Scientist: The target is N-acetylmuramoyl-L-alanine amidase from the Terrabacteria group.

Target sequence: MAYQDITCYDSPNYTPGRGGTQVNVIVIHWWNSPDRNPGFEGAIRTLCNPAVGTSAHCVAEAGRVAWIVNAADTAWHAGDYSVNKRSIGIECNPRMSSADLETIAQLIANIRRDYGWRIPLAKHNDFYNTACPGTYAGKLAWLDARAEDIRRGAPAKVTPKADPAPAPGKLAEDGILGVASWKKIQAHLRTPQDGTISDQVAEKQEYYPAIMEADPCPAQFGNGDDGSQAIRELQARLKQTQDGILGPTTIRAWQANLHQTQDGYLGENTAQAIQHALNTKGWMW

Starting minibinder: MRLERYLEAIRRKLQFVRRVIELIEEGRESEIAEFLGYNDPESIIKQARDMYEDLRENIDEYLR

Backbone model:
């Protein structure tokens, strides 16, 4: 399955969590009518604009998918809040080429694989008085069937196929967890994206050589009384004590979710796994 | 912290409601459906109310 997975954009137009509601539908949108098509980047810009008050989880077209709201959160896309709480919203290129449809089917397959069942598809205008999703309304059956063909041929977890050359916005997977890596981690955690982890304690630095090797180094040392907001949120996602101090217990929990050796040592291999997750899906907690 | 983030989301939704009202008052209703993705300004107010009711019903979840 070969599409670029873009995770460097974040929409503020969402509600944290889903209030315990399970996802039970994938809603297909087109990001505008064909005669008003702003393009992939234009759609992302609009859906990430706080003044617009709408979003989606994904913006998708031939060869690339941007995740702009975390799947665990409620994106404002359906025009009906109860539907928003229980759905994943995908904004599709209105061009609707065969390559667009194939990438969207691959995305649906990946979502179904992550959730472990054949989440049904619906049209935006099943839930709201709108022309959306236009011509995609006639393609839901094809997308549903194609996604299942793809899902049956893939493992339980999916690593999207990378482009031969690095796509714009991707990290180098160099095993050095520097400022660029931390800005993307922080974007996924929804904390300030300054590329630093503040108020760490110096005696813990031996446990994260991949951070310490970076120039400039993301770690900022202090007495640890406050810790880092980013580390507290990471710990919350990993179900660890939220003291804001990066250490071996938190690193082992992170490694477990990355399918790495749980040695509590954030070295080159763990850093590469984090960078790979950031480049592909953000599935790392 | 989850409650604080949720209240911020409600505040942003209310700012959006206010923007929709401003567009109506400026005679720019056609921009709501095209630009902001809504055909019915009343449904936008209902969504904000539904978010408030969701917070009320699930406040313990957000305090956790």
């Amino acid at each position: 399955m070969a599409y670029q997975d873009i995770t460097c954009y974040d929409s503020p137009n969402y509600t944290p969590g889903r209030g315990g509601t399970q996802v039970n539908v994938i809603v297909i949108h087109w990001w505008n009518s064909p005669d008003r098509n702003p393009g992939f980047e234009g759609a992302i810009r609009t859906l990430c604009n706080p003044a617009v008050g709408t979003s989606a989880h994904c913006v998708a077209e031939a060869g690339r998918v941007a995740w702009i709201v975390n799947a665990a959160d409620t994106a404002w896309h359906a025009g009906d809040y109860s539907v928003n709480k229980r759905s994943i919203g995908i904004e599709c290129n209105p061009r609707m080429s065969s390559a667009d449809l194939e990438t969207i089917a691959q995305l649906i397959a990946n979502i179904r694989r992550d959730y472990g069942w054949r989440i049904p598809l619906a049209k935006h205008n099943d839930f709201y008085n709108t022309a959306c999703p236009g011509t995609y309304a006639g393609k839901l059956a094809w997308l549903d069937a194609r996604a299942e063909d793809i899902r049956r041929g893939a493992p339980a977890k999916v690593t999207p196929k990378a482009d031969p050359a690095p796509a714009p916005g991707k990290l180098a997977e160099d095993g050095i967890l520097g400022v660029a890596s931390w800005k993307k981690i922080q974007a996924h955690l929804r904390t300030p994206q300054d590329g630093t982890i503040s108020d760490q304690v110096a005696e813990k630095q031996e446990y994260y050589p991949a951070i310490m090797e970076a120039d400039p180094c993301p770690a900022q040392f202090g007495n640890g009384d406050d810790g880092s907001q980013a580390i507290r949120e990471l710990q919350a996602r990993l179900k660890q004590t939220q003291d804001g101090i990066l250490g071996p217990t938190t690193i082992r929990a992170w490694q477990a979710n990355l399918h790495q050796t749980q040695d509590g040592y954030l070295g080159e291999n763990t850093a590469q796994a984090i960078q790979h997750a950031l480049n592909t899906k953000g599935w790392m907690w | 912290m989850r409650l604080e983030r949720y209240l911020e989301a409600i505040r942003r939704k209310l700012q959006f409601v206010r923007r929709v009202i401003e567009l109506i008052e400026e005679g720019r209703e056609s921009e709501i459906a095209e630009f902001l993705g809504y055909n019915d300004p009343e449904s936008i107010i209902k969504q904000a109310r539904d978010m408030y009711e969701d917070l009320r019903e699930n406040i313990d979840e957000y305090l956790r």

None of these binders has been made or assayed; their structures and binding effects are all predictions.

What does the first step, D40K+M51W in the binder, do?

Colleague: It is predicted to destabilize the complex. The substitutions reverse a loop charge and enlarge a helix 3 side chain, but neither design has a reliable pose to explain the result. The starting design remains the current lead.

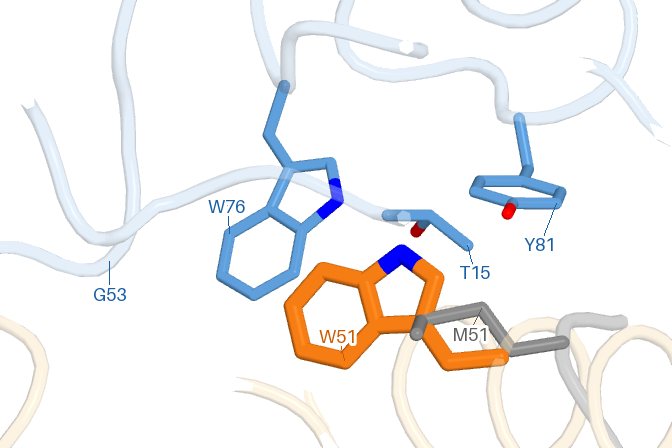
M51W, with the old side chain in gray, the new one in orange, and target residues T15, G53, W76 and Y81 in blue. Here and below, any dashes link polar atoms that lie close in one sampled model; a bond that most other predictions lack is treated as absent in the text.

Scientist: What about F16K, in helix 1?

Colleague: That is expected to hurt, so F16 stays. A charge replaces an aromatic ring, but the binder's placement is too uncertain to assign contacts.

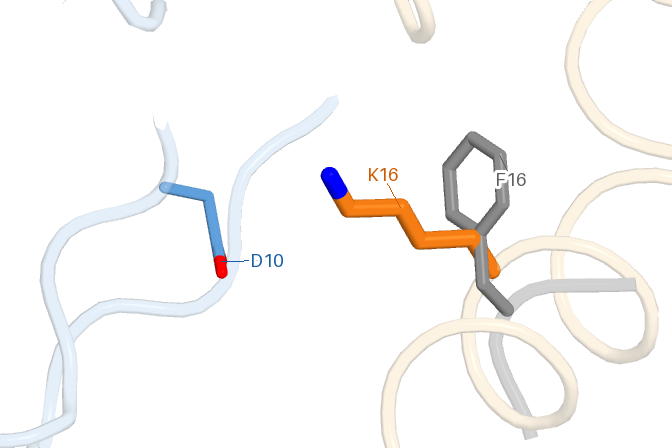
F16K, with the old binder laid onto the new pose, and target D10.

Scientist: And D40S, in the loop?

Colleague: Predicted stability is about the same, and D40 is retained. With or without the charge, there is no trustworthy pose.

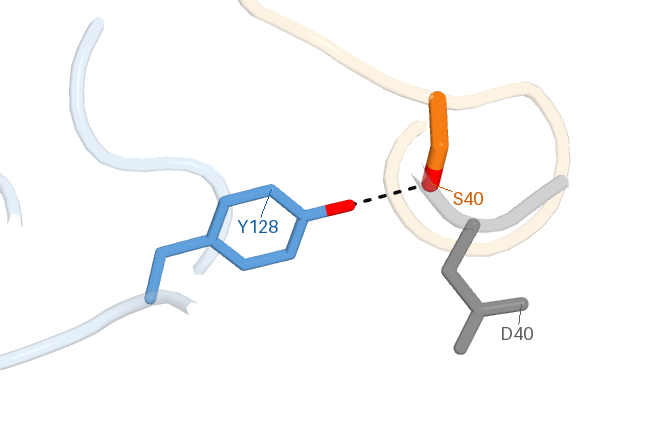
D40S with target Y128.

Scientist: How does Y62R fare in helix 3?

Colleague: Trading the ring for arginine is predicted to destabilize the complex, so it is dropped. The pose is still unsettled and offers no explanation.

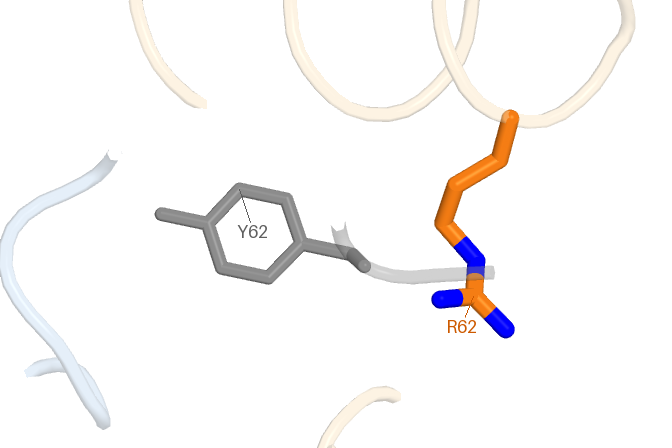
Y62R, with the old binder overlaid on the new pose.

Scientist: What about R12W+N58D?

Colleague: The pair is expected to hurt and is set aside. Helix 1 loses a positive charge and helix 3 gains a negative one, with no dependable contacts to interpret.

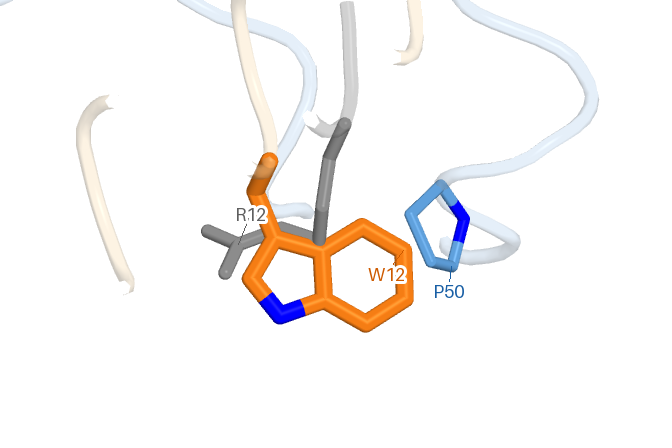
R12W, with the old binder overlaid, and target P50.

Scientist: What does K13F do in helix 1?

Colleague: It is predicted to stabilize the complex greatly, and this design becomes the current lead. The binder now has a credible pose, with F13 resting against target W76. A flexible, charged lysine probably suits that broad aromatic surface poorly, whereas a phenyl ring can shield it from water.

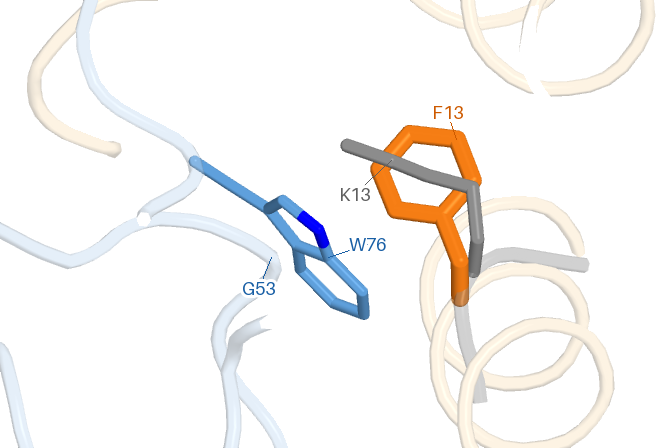
K13F with target G53 and W76.

Scientist: And E61S, in helix 3?

Colleague: It is expected to hurt, so E61 stays. Glutamate grazes target G19 and G20, while the shorter serine makes no lasting contact. Binder R5 also loses its hydrogen bond to target Y14, so the cost may extend beyond the substituted position.

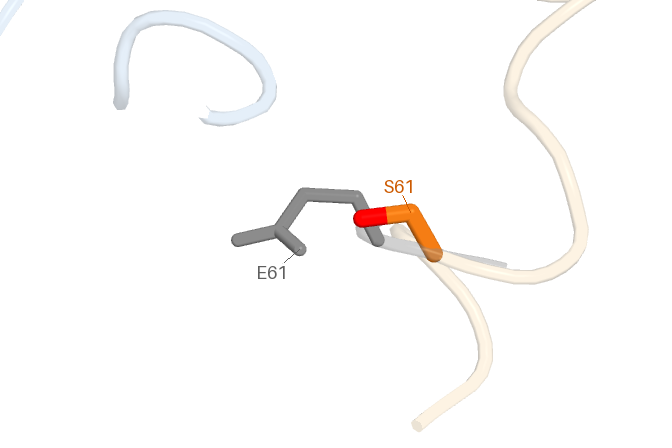
E61S, with the old binder laid onto the new pose.

Scientist: What happens with R2L, at the start of helix 1?

Colleague: This substitution is predicted to stabilize the complex and is carried forward. Arginine has no consistent partner, but leucine sits against target P16. Proline's nonpolar ring plausibly favors a hydrophobic neighbor.

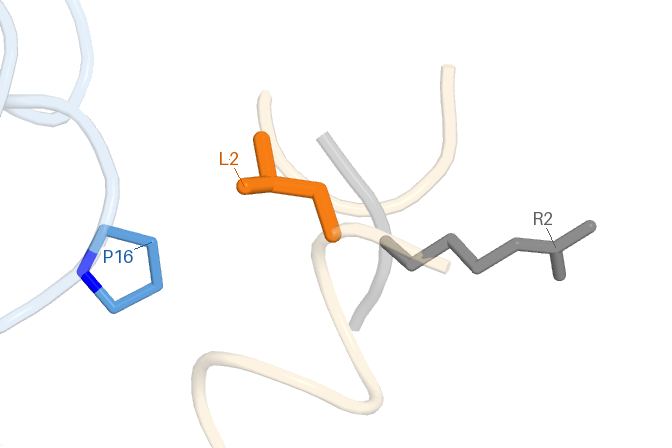
R2L, with the old binder overlaid, and target P16.

Scientist: What does D40S do in this background?

Colleague: It is expected to make little difference, and D40 remains. Either side chain only brushes target Y128. Binder N39 gains a hydrogen bond to that tyrosine, without evident benefit.

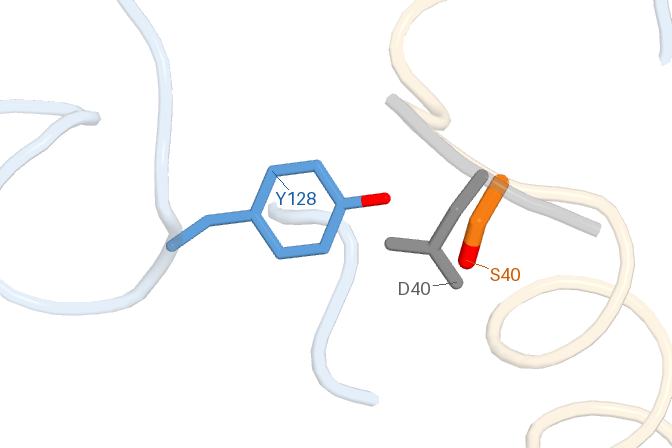
D40S beside target Y128.

Scientist: How about Y6F+F35M, in helices 1 and 2?

Colleague: Together they are expected to help, and both join the current lead. Binder Y6 lies against target T15; without the hydroxyl, F6 covers both T15 and P16. Position 35 exchanges a glancing contact with target T54 for equally light ones with A51 and V52.

Elsewhere, binder A9 settles against target T15, binder D40 bonds through its backbone to target Y128, and binder Q47 gains a hydrogen bond to the backbone of target G79. This suggests a closer overall fit, though neither substitution can be credited alone.

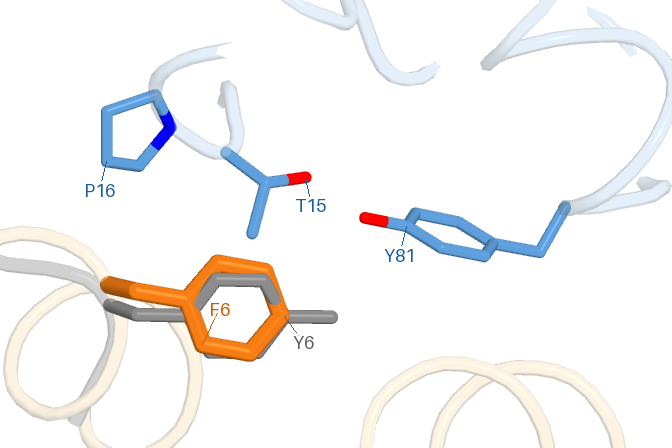
Y6F with target T15, P16 and Y81.

Scientist: And F16H+I44L?

Colleague: The predicted effect is neutral, so neither is kept. In helix 1, histidine covers target V52 and G53 as phenylalanine does, while position 44 in helix 3 has no steady partner either way. Binder L36 gains packing with target T46 and L47, and binder S43 moves its hydrogen bond from target Y128 to the G79 backbone. Binder Y38 loses its bond to the backbone of target H77. The gains and losses may cancel.

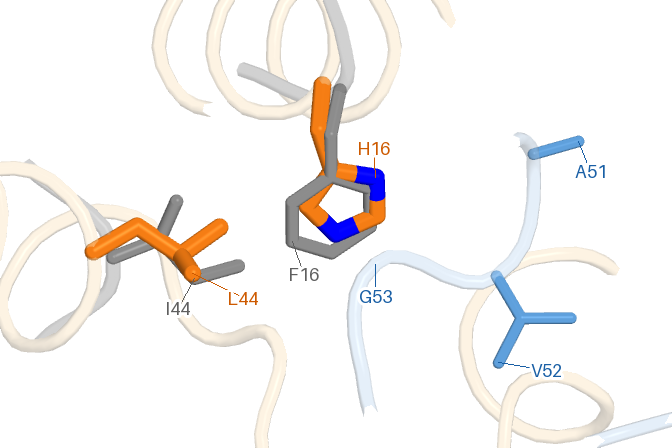
F16H+I44L with target A51, V52 and G53.

Scientist: What comes of A9I+D40L?

Colleague: This step is predicted to destabilize the complex severely and is discarded. In the current lead, A9 in helix 1 fits against target T15, and loop residue D40 hydrogen-bonds to target Y128 through both backbone and side chain. Afterward, no reliable pose remains. Isoleucine may crowd the helix contact, and leucine's side chain cannot hydrogen-bond, but their effects cannot be separated.

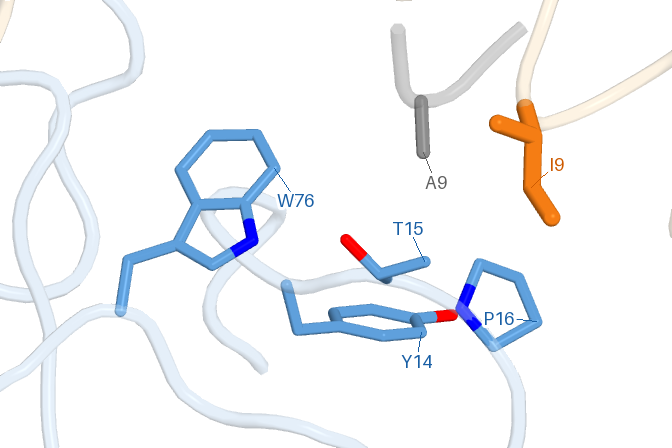
A9I with target Y14, T15, P16 and W76.

Scientist: What about F6L+D54Y?

Colleague: It is expected to hurt a great deal, so the current lead stands. Leucine only skims target T15 and P16, where the ring packs well. In helix 3, tyrosine still meets target Y81 and K85, reaches T15, R18 and G19, and bonds to the G19 backbone, but the salt bridge to K85 is gone.

Binder A9 and N58 also lose their packing, and binder Q47 its hydrogen bond. The added contacts apparently fail to repay these losses, and either substitution could be responsible.

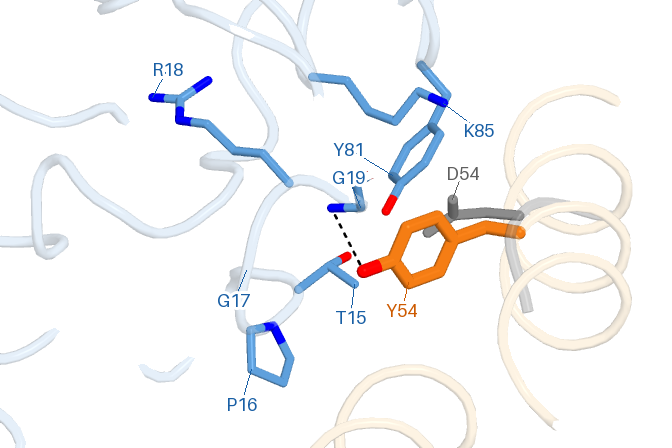
D54Y, with the old binder overlaid, and target residues including T15, R18, G19, Y81 and K85.

Scientist: And D40S on the current lead?

Colleague: Here it is predicted to stabilize the complex, and it is adopted. Serine keeps the backbone hydrogen bond to target Y128 and gives up the side-chain one, so the contacts don't explain the gain. Since the same substitution is neutral in earlier backgrounds, its value seems to depend on the rest of the binder.

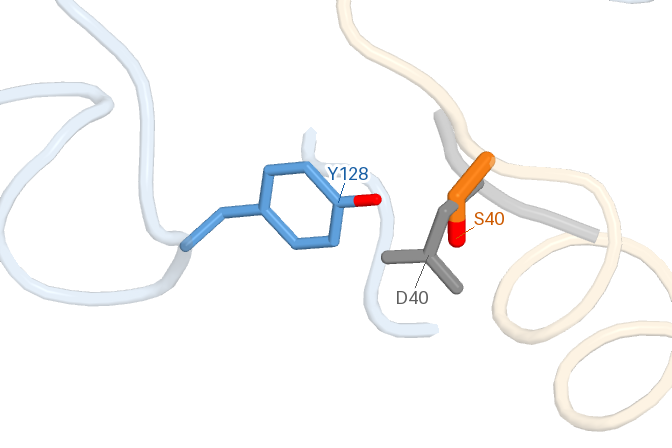
D40S and target Y128.

Scientist: What does S43R do in helix 3?

Colleague: It is expected to hurt, and S43 stays. Arginine still leans on target Y128, but trades serine's hydrogen bond there for one to the G79 backbone and a salt bridge with target D80. Binder Q47 gains contact with target Y81. However, binder S40 loses its bond to Y128, and binder F6 and A9 lose their packing with target P16 and T15, respectively. Accommodating the long side chain may shift the binder.

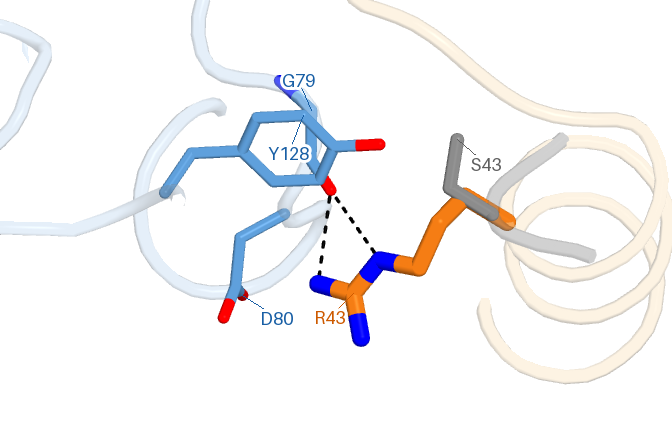
S43R with target G79, D80 and Y128.

Scientist: And N39W, in the loop?

Colleague: The substitution is predicted to destabilize the complex and is not kept. Asparagine lightly touches target G79 and Y128; tryptophan presses on G79 and hydrogen-bonds to the target's G53 backbone. Binder Y38 gains packing with target H77 and G79, but binder Q47 loses both its packing and its bond at G79, meeting target Y81 instead. The bulky ring may displace a more useful interaction.

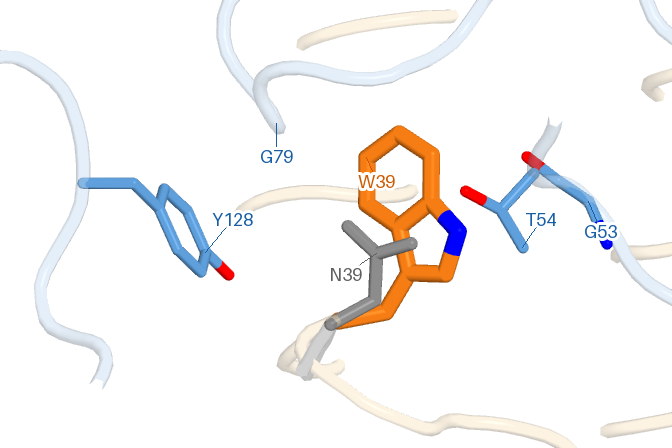
N39W with target G53, T54, G79 and Y128.

Scientist: Which design is best overall?

Colleague: The one carrying R2L+Y6F+K13F+F35M+D40S. It is predicted to form a far more stable complex than the starting design, with a confidently modelled interface.

Final sequence: MLLERFLEAIRRFLQFVRRVIELIEEGRESEIAEMLGYNSPESIIKQARDMYEDLRENIDEYLR

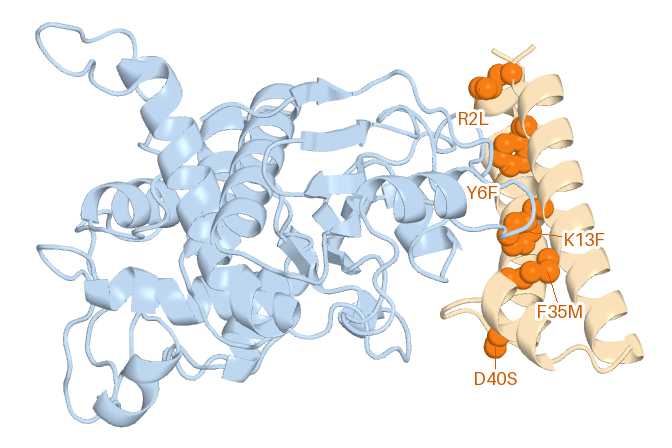
The whole final complex, with the target in pale blue, the binder in pale orange, and side chains that differ from the start as orange spheres.

Scientist: So what does this target want from a binder?

Colleague: The predictions favor a nonpolar face on binder helix 1: F13 against target W76, and L2, F6 and a small A9 along target T15 and P16. Binder F16 covers target A51 to G53, where histidine may also serve, and binder R12 bonds to the backbone of target P12 and Y14.

Around target Y128, they favor the binder's aromatic Y38 and small, polar S40 and S43, with Q47 bonding to target G79. Further along helix 3, binder M51 meets target W76 and Y81, acidic D54 pairs with target K85, and binder N58, E61 and Y62 gather at target G19.

They discourage bulky residues at binder positions 39 and 43, serine at 61, and especially the pairs A9I+D40L and F6L+D54Y. Larger side chains that add contacts while disturbing existing ones are repeatedly expected to hurt.